Interviewer: The target is the putative polar-differentiation response regulator DivK from Cupriavidus necator.

Target sequence: MPRRRVLVVDDNADSADSMAELLGLLGHEARAAHGGQQALDLVAEFRPDCVLLDLEMPDMSGFEVLPVLRQACAPRAVQFLALTGRGTAEDQRRSELAGFHAHLTKPLAIEALSRALAAPAPYKER

Starting minibinder: MAKRRRREIKRYIAFAEQIKEALGGLTPEEEAEIEEIFRKYKNPARGLRELKKLARRLIARRKRRR

Modelled complex:
């Protein structure tokens, strides 16, 4: 399993910190950001190759944060994964149209997380 | 001290729930291991460190059973 550098963005500090810790147990390097602004402050220093971004943040939603973070990381190729309690087909379609590479629903199993972190190798979106 | 201890307890509980969700639920034996750590270590920060060690073992056990 390839080692990734994952930035977890979630305004719920317990959730963000717990997810970053879980990613560390899985062998990845992970940092937690407790909102969109903190994520922006961290991306230059941490240089993630993957951002796990909670869509349901009250001040600045994951949909609002995504383009800002993408621009801040450019020209580096960074994988953006949506994380949310909303899992309907409509929710998935919305996240795909916004440019997320995958839509992950809470509660998130290790298998789904691992597949998402491994998925971007040779595959290209259509 | 009471506020710090409550925050550390909340962090323990949150991580235990994260592990339970990540593993698709825990067996009764696995739940007992987590509860024993909480009971054994009165300092929640030490309990959390031991929970992380247990979590690594639980993840490894589940990978071997596949």

Designer: Nothing here is measured in a lab: the structures are computed, and each effect is judged by how a prediction model rates the interface.

Interviewer: What does R56K do to the binder?

Designer: It scores level with the starting design, which remains the current lead. R56, on helix 3, only grazes the target's L25, and lysine does the same while keeping the positive charge.

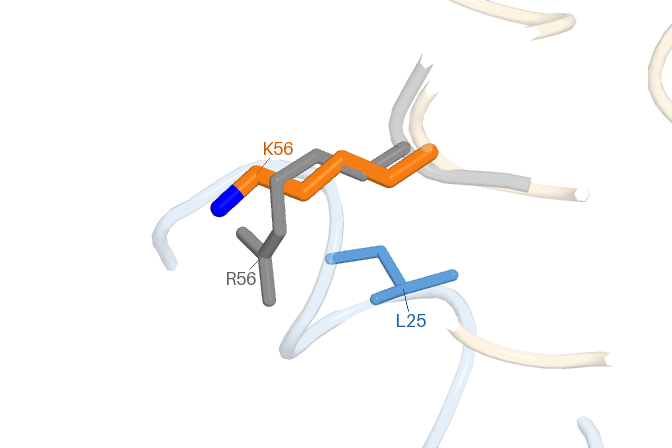
R56K beside the target's L25, with the old side chain in gray, the new one in orange and target residues in blue. The close-ups each come from a single predicted structure, whose polar contacts are dashed; the text follows the consensus of the predictions, so the two can differ.

Interviewer: And K52Y, on the same helix?

Designer: That is expected to reduce affinity sharply. K52 lies against the target's E21 and forms a salt bridge with it. The mutant has no reliable predicted pose, but a rigid, uncharged ring may be a poor substitute for a flexible lysine beside that glutamate.

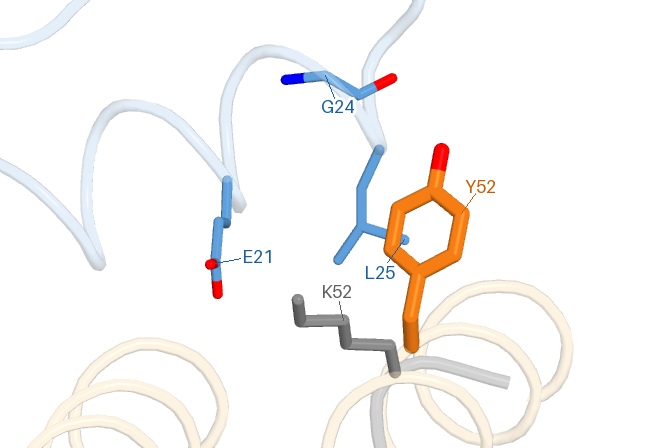
K52Y with the target's E21, G24 and L25.

Interviewer: How does Q18A fare, on helix 1?

Designer: It scores below the current lead. Q18 rests on the target's S18 and L22, and with alanine the model cannot place the binder with confidence. A lone methyl group probably falls short of that surface.

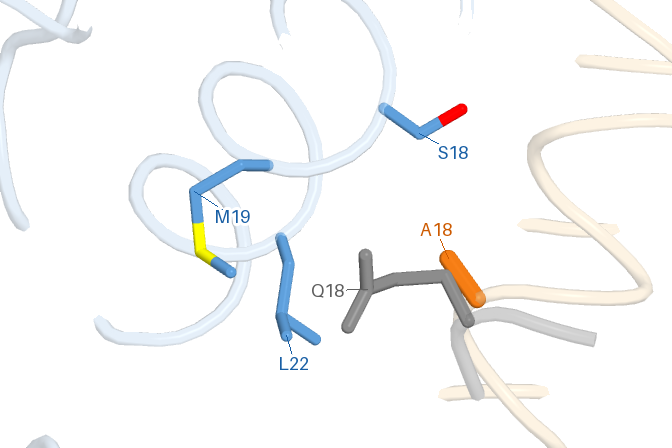
Q18A with the target's S18, M19 and L22.

Interviewer: What about Q18N?

Designer: A large drop in affinity is expected, again with an uncertain pose. Asparagine keeps the amide but is one carbon shorter, which may put a polar group where glutamine offers nonpolar carbons to the target's L22.

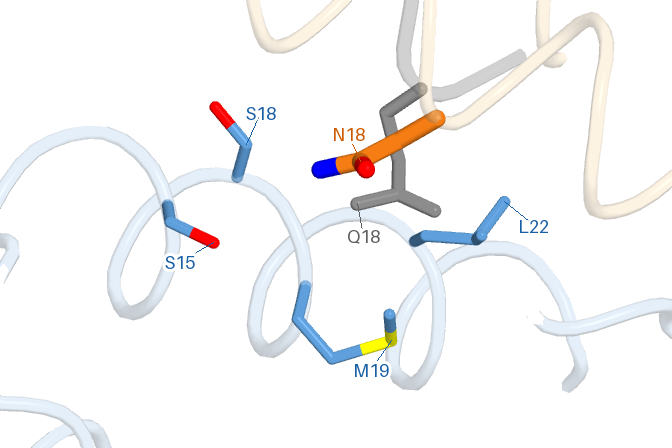
Q18N with the target's S15, S18, M19 and L22.

Interviewer: What happens with A22L?

Designer: The mutation is expected to reduce affinity. The binder's A22 sits against the target's L22 and I110, and makes a backbone-to-backbone hydrogen bond with I110. No dependable pose emerges for leucine, though I suspect that so close an approach leaves little room for a larger side chain.

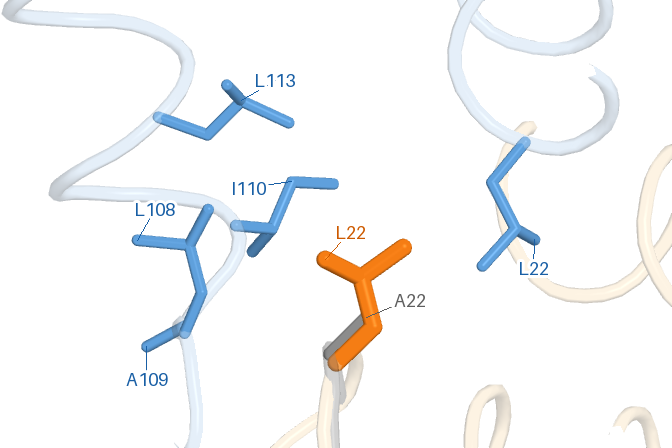
A22L with the target's L22, L108, A109, I110 and L113.

Interviewer: And A14G?

Designer: It scores far below the current lead, and its placement is unresolved. A14, on helix 1, touches the target's D14. Glycine gives up that small contact and tends to destabilize helices, and either could contribute.

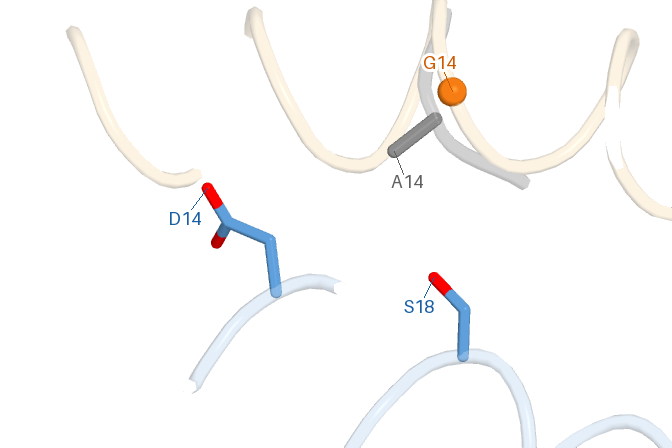
A14G with the target's D14 and S18.

Interviewer: What comes of G24P, in the loop after helix 1?

Designer: It is expected to enhance affinity greatly, and becomes the current lead. Glycine makes no consistent contact, whereas proline settles against the target's A109. The binder's L23 and R62 also pick up the target's I110, and its K10 gains a salt bridge to the target's D14, although its A22 no longer packs against I110. Proline restricts the backbone, so it may hold the loop in a shape that suits this nonpolar patch.

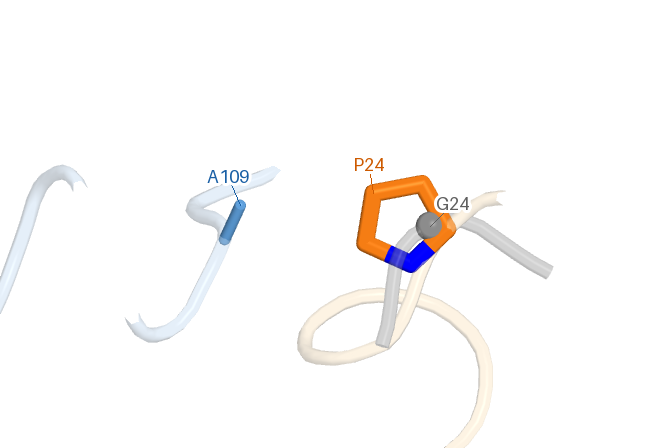
G24P with the target's A109.

Interviewer: With P24 in place, what does K10V do?

Designer: This mutant scores below the current lead. The salt bridge from K10, on helix 1, to the target's D14 gives way to a glancing contact. Valine is short, uncharged and not especially suited to helices, which plausibly accounts for the loss.

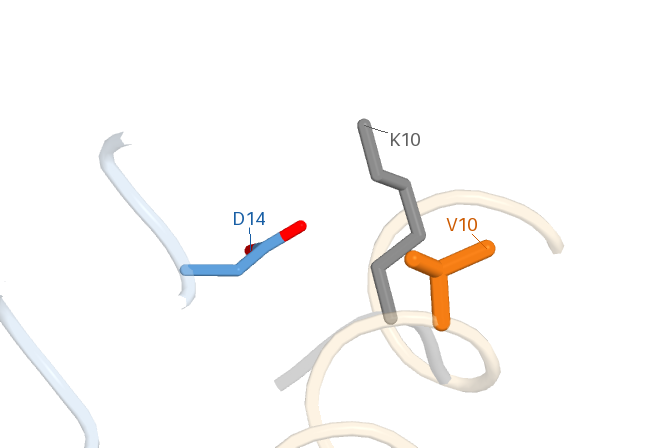
K10V with the target's D14.

Interviewer: And next door, R11E?

Designer: Affinity is expected to fall steeply. R11 only brushes the target's D14, and the mutant yields no trustworthy pose. Charges act at a distance, however, so replacing a positive charge with a negative one near an aspartate could turn attraction into repulsion.

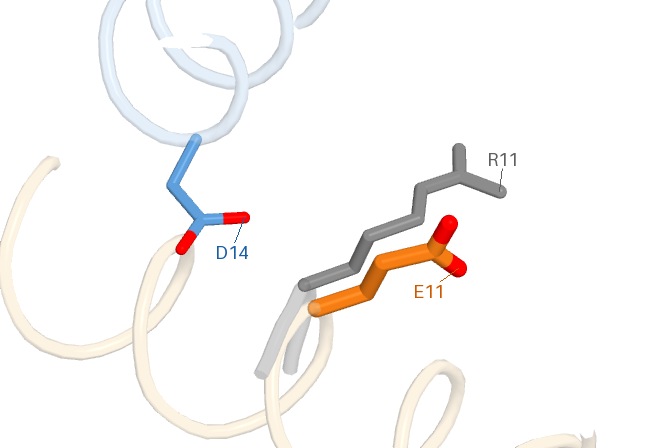
R11E with the target's D14.

Interviewer: How does P24L compare?

Designer: It scores far below the current lead. Leucine still lies against the target's A109, but the binder's A22 loses the target's L22, and its R62 loses I110 and E111. That suggests proline's value lies in shaping the loop, since another nonpolar residue touching A109 is not enough.

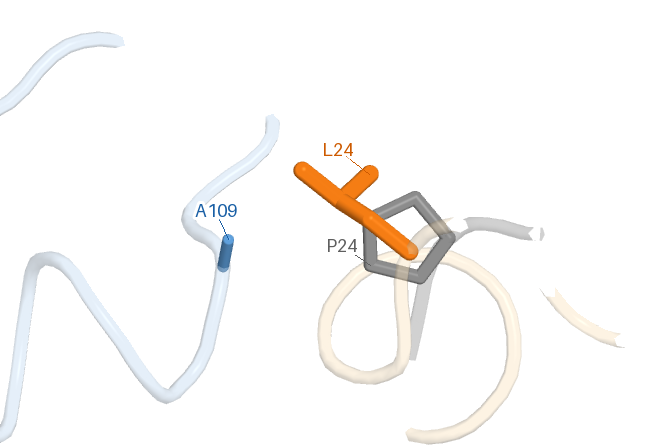
P24L with the target's A109.

Interviewer: What about R11H?

Designer: A large reduction in affinity is expected, with no convincing pose. Histidine is shorter than arginine and mostly neutral. Together with R11E, this hints that a long, positive side chain matters here, despite arginine's faint contact with the target's D14.

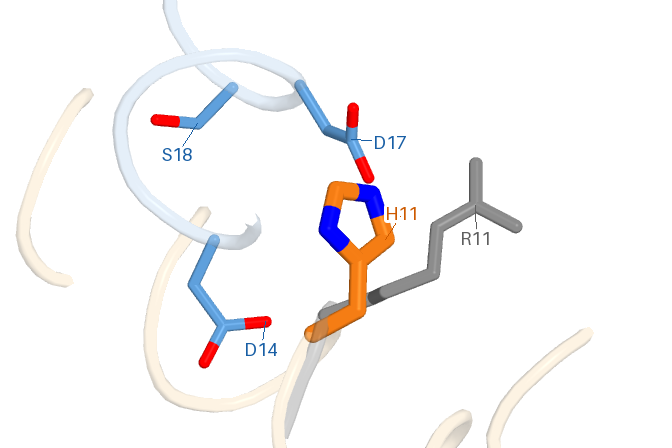
R11H laid onto the earlier design's pose, with the target's D14, D17 and S18.

Interviewer: What does Q18L give?

Designer: It scores above the current lead and takes its place. By now Q18 has a hydrogen bond to the target's S18, besides resting on S18 and L22. Leucine gives up that bond, keeps both packing partners and adds the target's M19. Given the alanine and asparagine results, this spot seems to reward nonpolar bulk.

Elsewhere, the binder's R11 gains packing and a salt bridge with the target's D17. The binder's K10 loses its bridge to D14, its A14 eases off D14, and its A22 comes away from the target's L22.

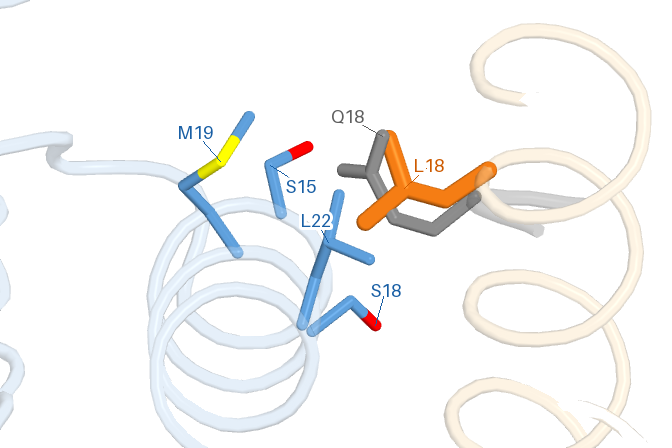
Q18L with the target's S15, S18, M19 and L22.

Interviewer: On that background, what does A14L do?

Designer: It is expected to reduce affinity greatly. A14 now just skims the target's D14 and S18, and with leucine the binder's position is uncertain. A bulky, greasy side chain may fit badly against those polar residues.

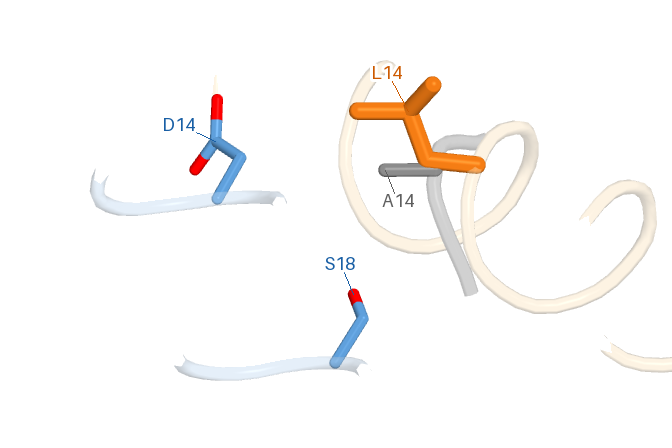
A14L with the target's D14 and S18.

Interviewer: And A14Y?

Designer: That also scores far below the current lead. Tyrosine makes a hydrogen bond to the target's N12 and lies against its D14 and S15, while the binder's K10 and F15 gain contact with the target's D14 and L22, respectively. But on helix 3, R56 and I59 lose the target's L25, and R62 loses its I110. The ring seems to shift the binder, gaining local contacts at the expense of the nonpolar patch.

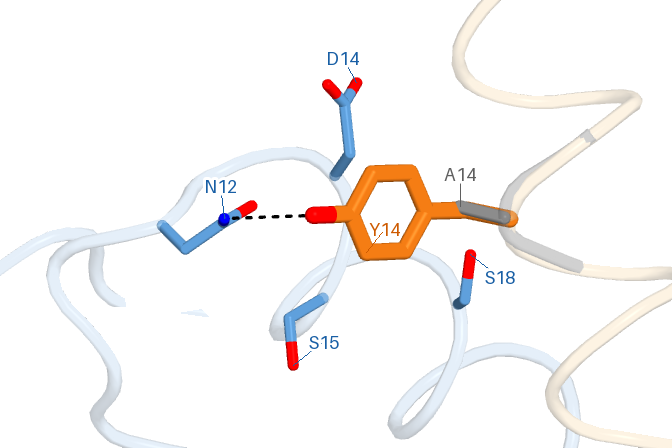
A14Y with the target's N12, D14, S15 and S18.

Interviewer: What about R66K, at the binder's C-terminus?

Designer: Expected affinity is essentially unchanged, so the current lead stays. Arginine has no lasting contact, and lysine only brushes the target's E111. The binder's A14 regains its packing on the target's D14, to no evident benefit.

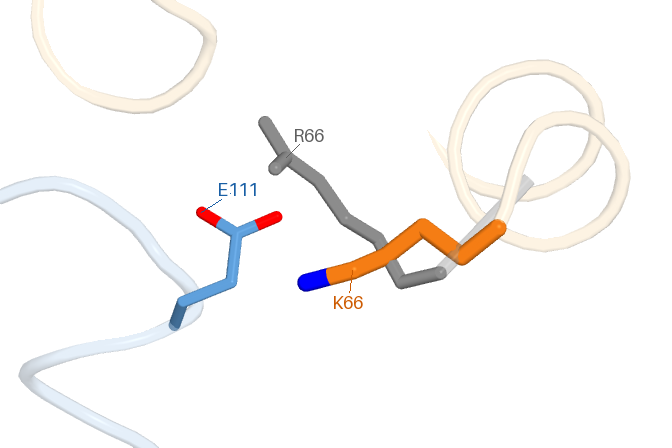
R66K with the target's E111.

Interviewer: How does L48H, on helix 3, turn out?

Designer: It is expected to enhance affinity and is carried forward. Leucine has no stable contact, but histidine lies against the target's E21 and hydrogen bonds to it, a sensible pairing for a carboxylate. The binder's K52 trades its salt bridge with that glutamate for packing on the target's L25, and its A14 settles onto D14. The binder's R11 loses its bridge to the target's D17. The new contacts apparently outweigh the lost bridges.

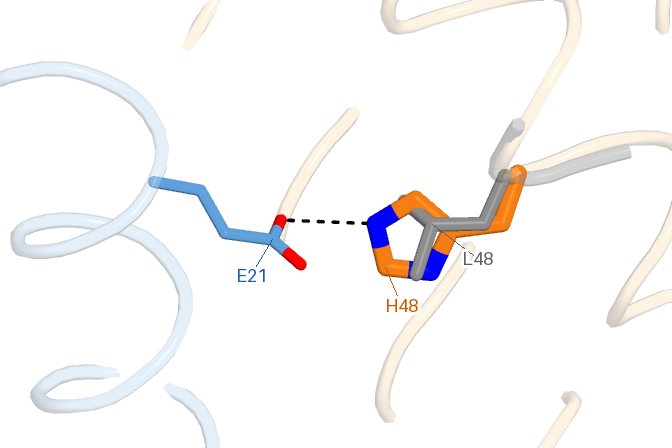
L48H with the target's E21.

Interviewer: And A22F?

Designer: It scores far below the current lead. Phenylalanine keeps alanine's backbone hydrogen bond with the target's I110 and adds packing on the target's L22, L26, A109, I110 and L113. Yet the binder's A14 loses the target's D14, its F15 loses a backbone hydrogen bond to S18, and its K52 loses L25. As suspected for leucine, the extra bulk may push the rest of the binder out of position.

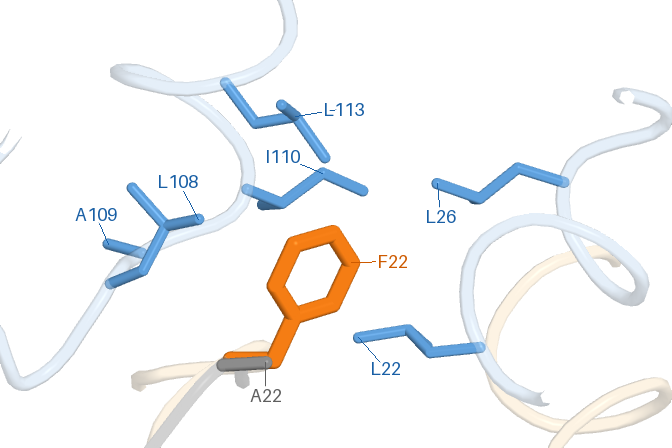
A22F with the target's L22, L26, L108, A109, I110 and L113.

Interviewer: Which design is best overall?

Designer: The Q18L/G24P/L48H mutant, which scores far above the start and has a confidently predicted interface.

Final sequence: MAKRRRREIKRYIAFAELIKEALPGLTPEEEAEIEEIFRKYKNPARGHRELKKLARRLIARRKRRR

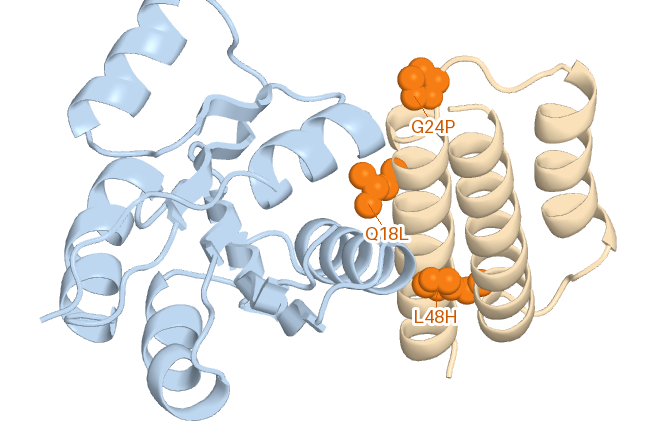
The final complex, with the target in pale blue, the binder in pale orange and the side chains that differ from the start as orange spheres.

Interviewer: So what does this target want from a binder?

Designer: The predictions favor nonpolar packing across the target's helical face and nearby loop. On binder helix 1, L18 covers the target's S18, M19 and L22, F15 lies on the target's S18 and E21, and the binder's E21 rests on the target's P107. The binder's A22 bonds through its backbone to the target's I110, L23 packs against that same residue, and a rigid P24 meets the target's A109. From helix 3, K52 and R56 lean on the target's L25, while I59 spans its L25, L26 and I110.

The target's acidic residues appear to want hydrogen bond donors or positive charges: binder H48 for its E21, binder R62 for its E111, and binder K10 and R11 near its D14 and D17, even though individual salt bridges come and go. Lysine serves as well as arginine at binder positions 56 and 66.

The predictions argue against bulk at binder positions 14 and 22, where alanine does best, and against glycine at 14. They also disfavor shortening 18 to alanine or asparagine, replacing proline at 24, putting tyrosine at 52, and removing the positive charge at 10 or 11. Extra contacts from one large side chain seem to help only when the rest of the interface stays seated.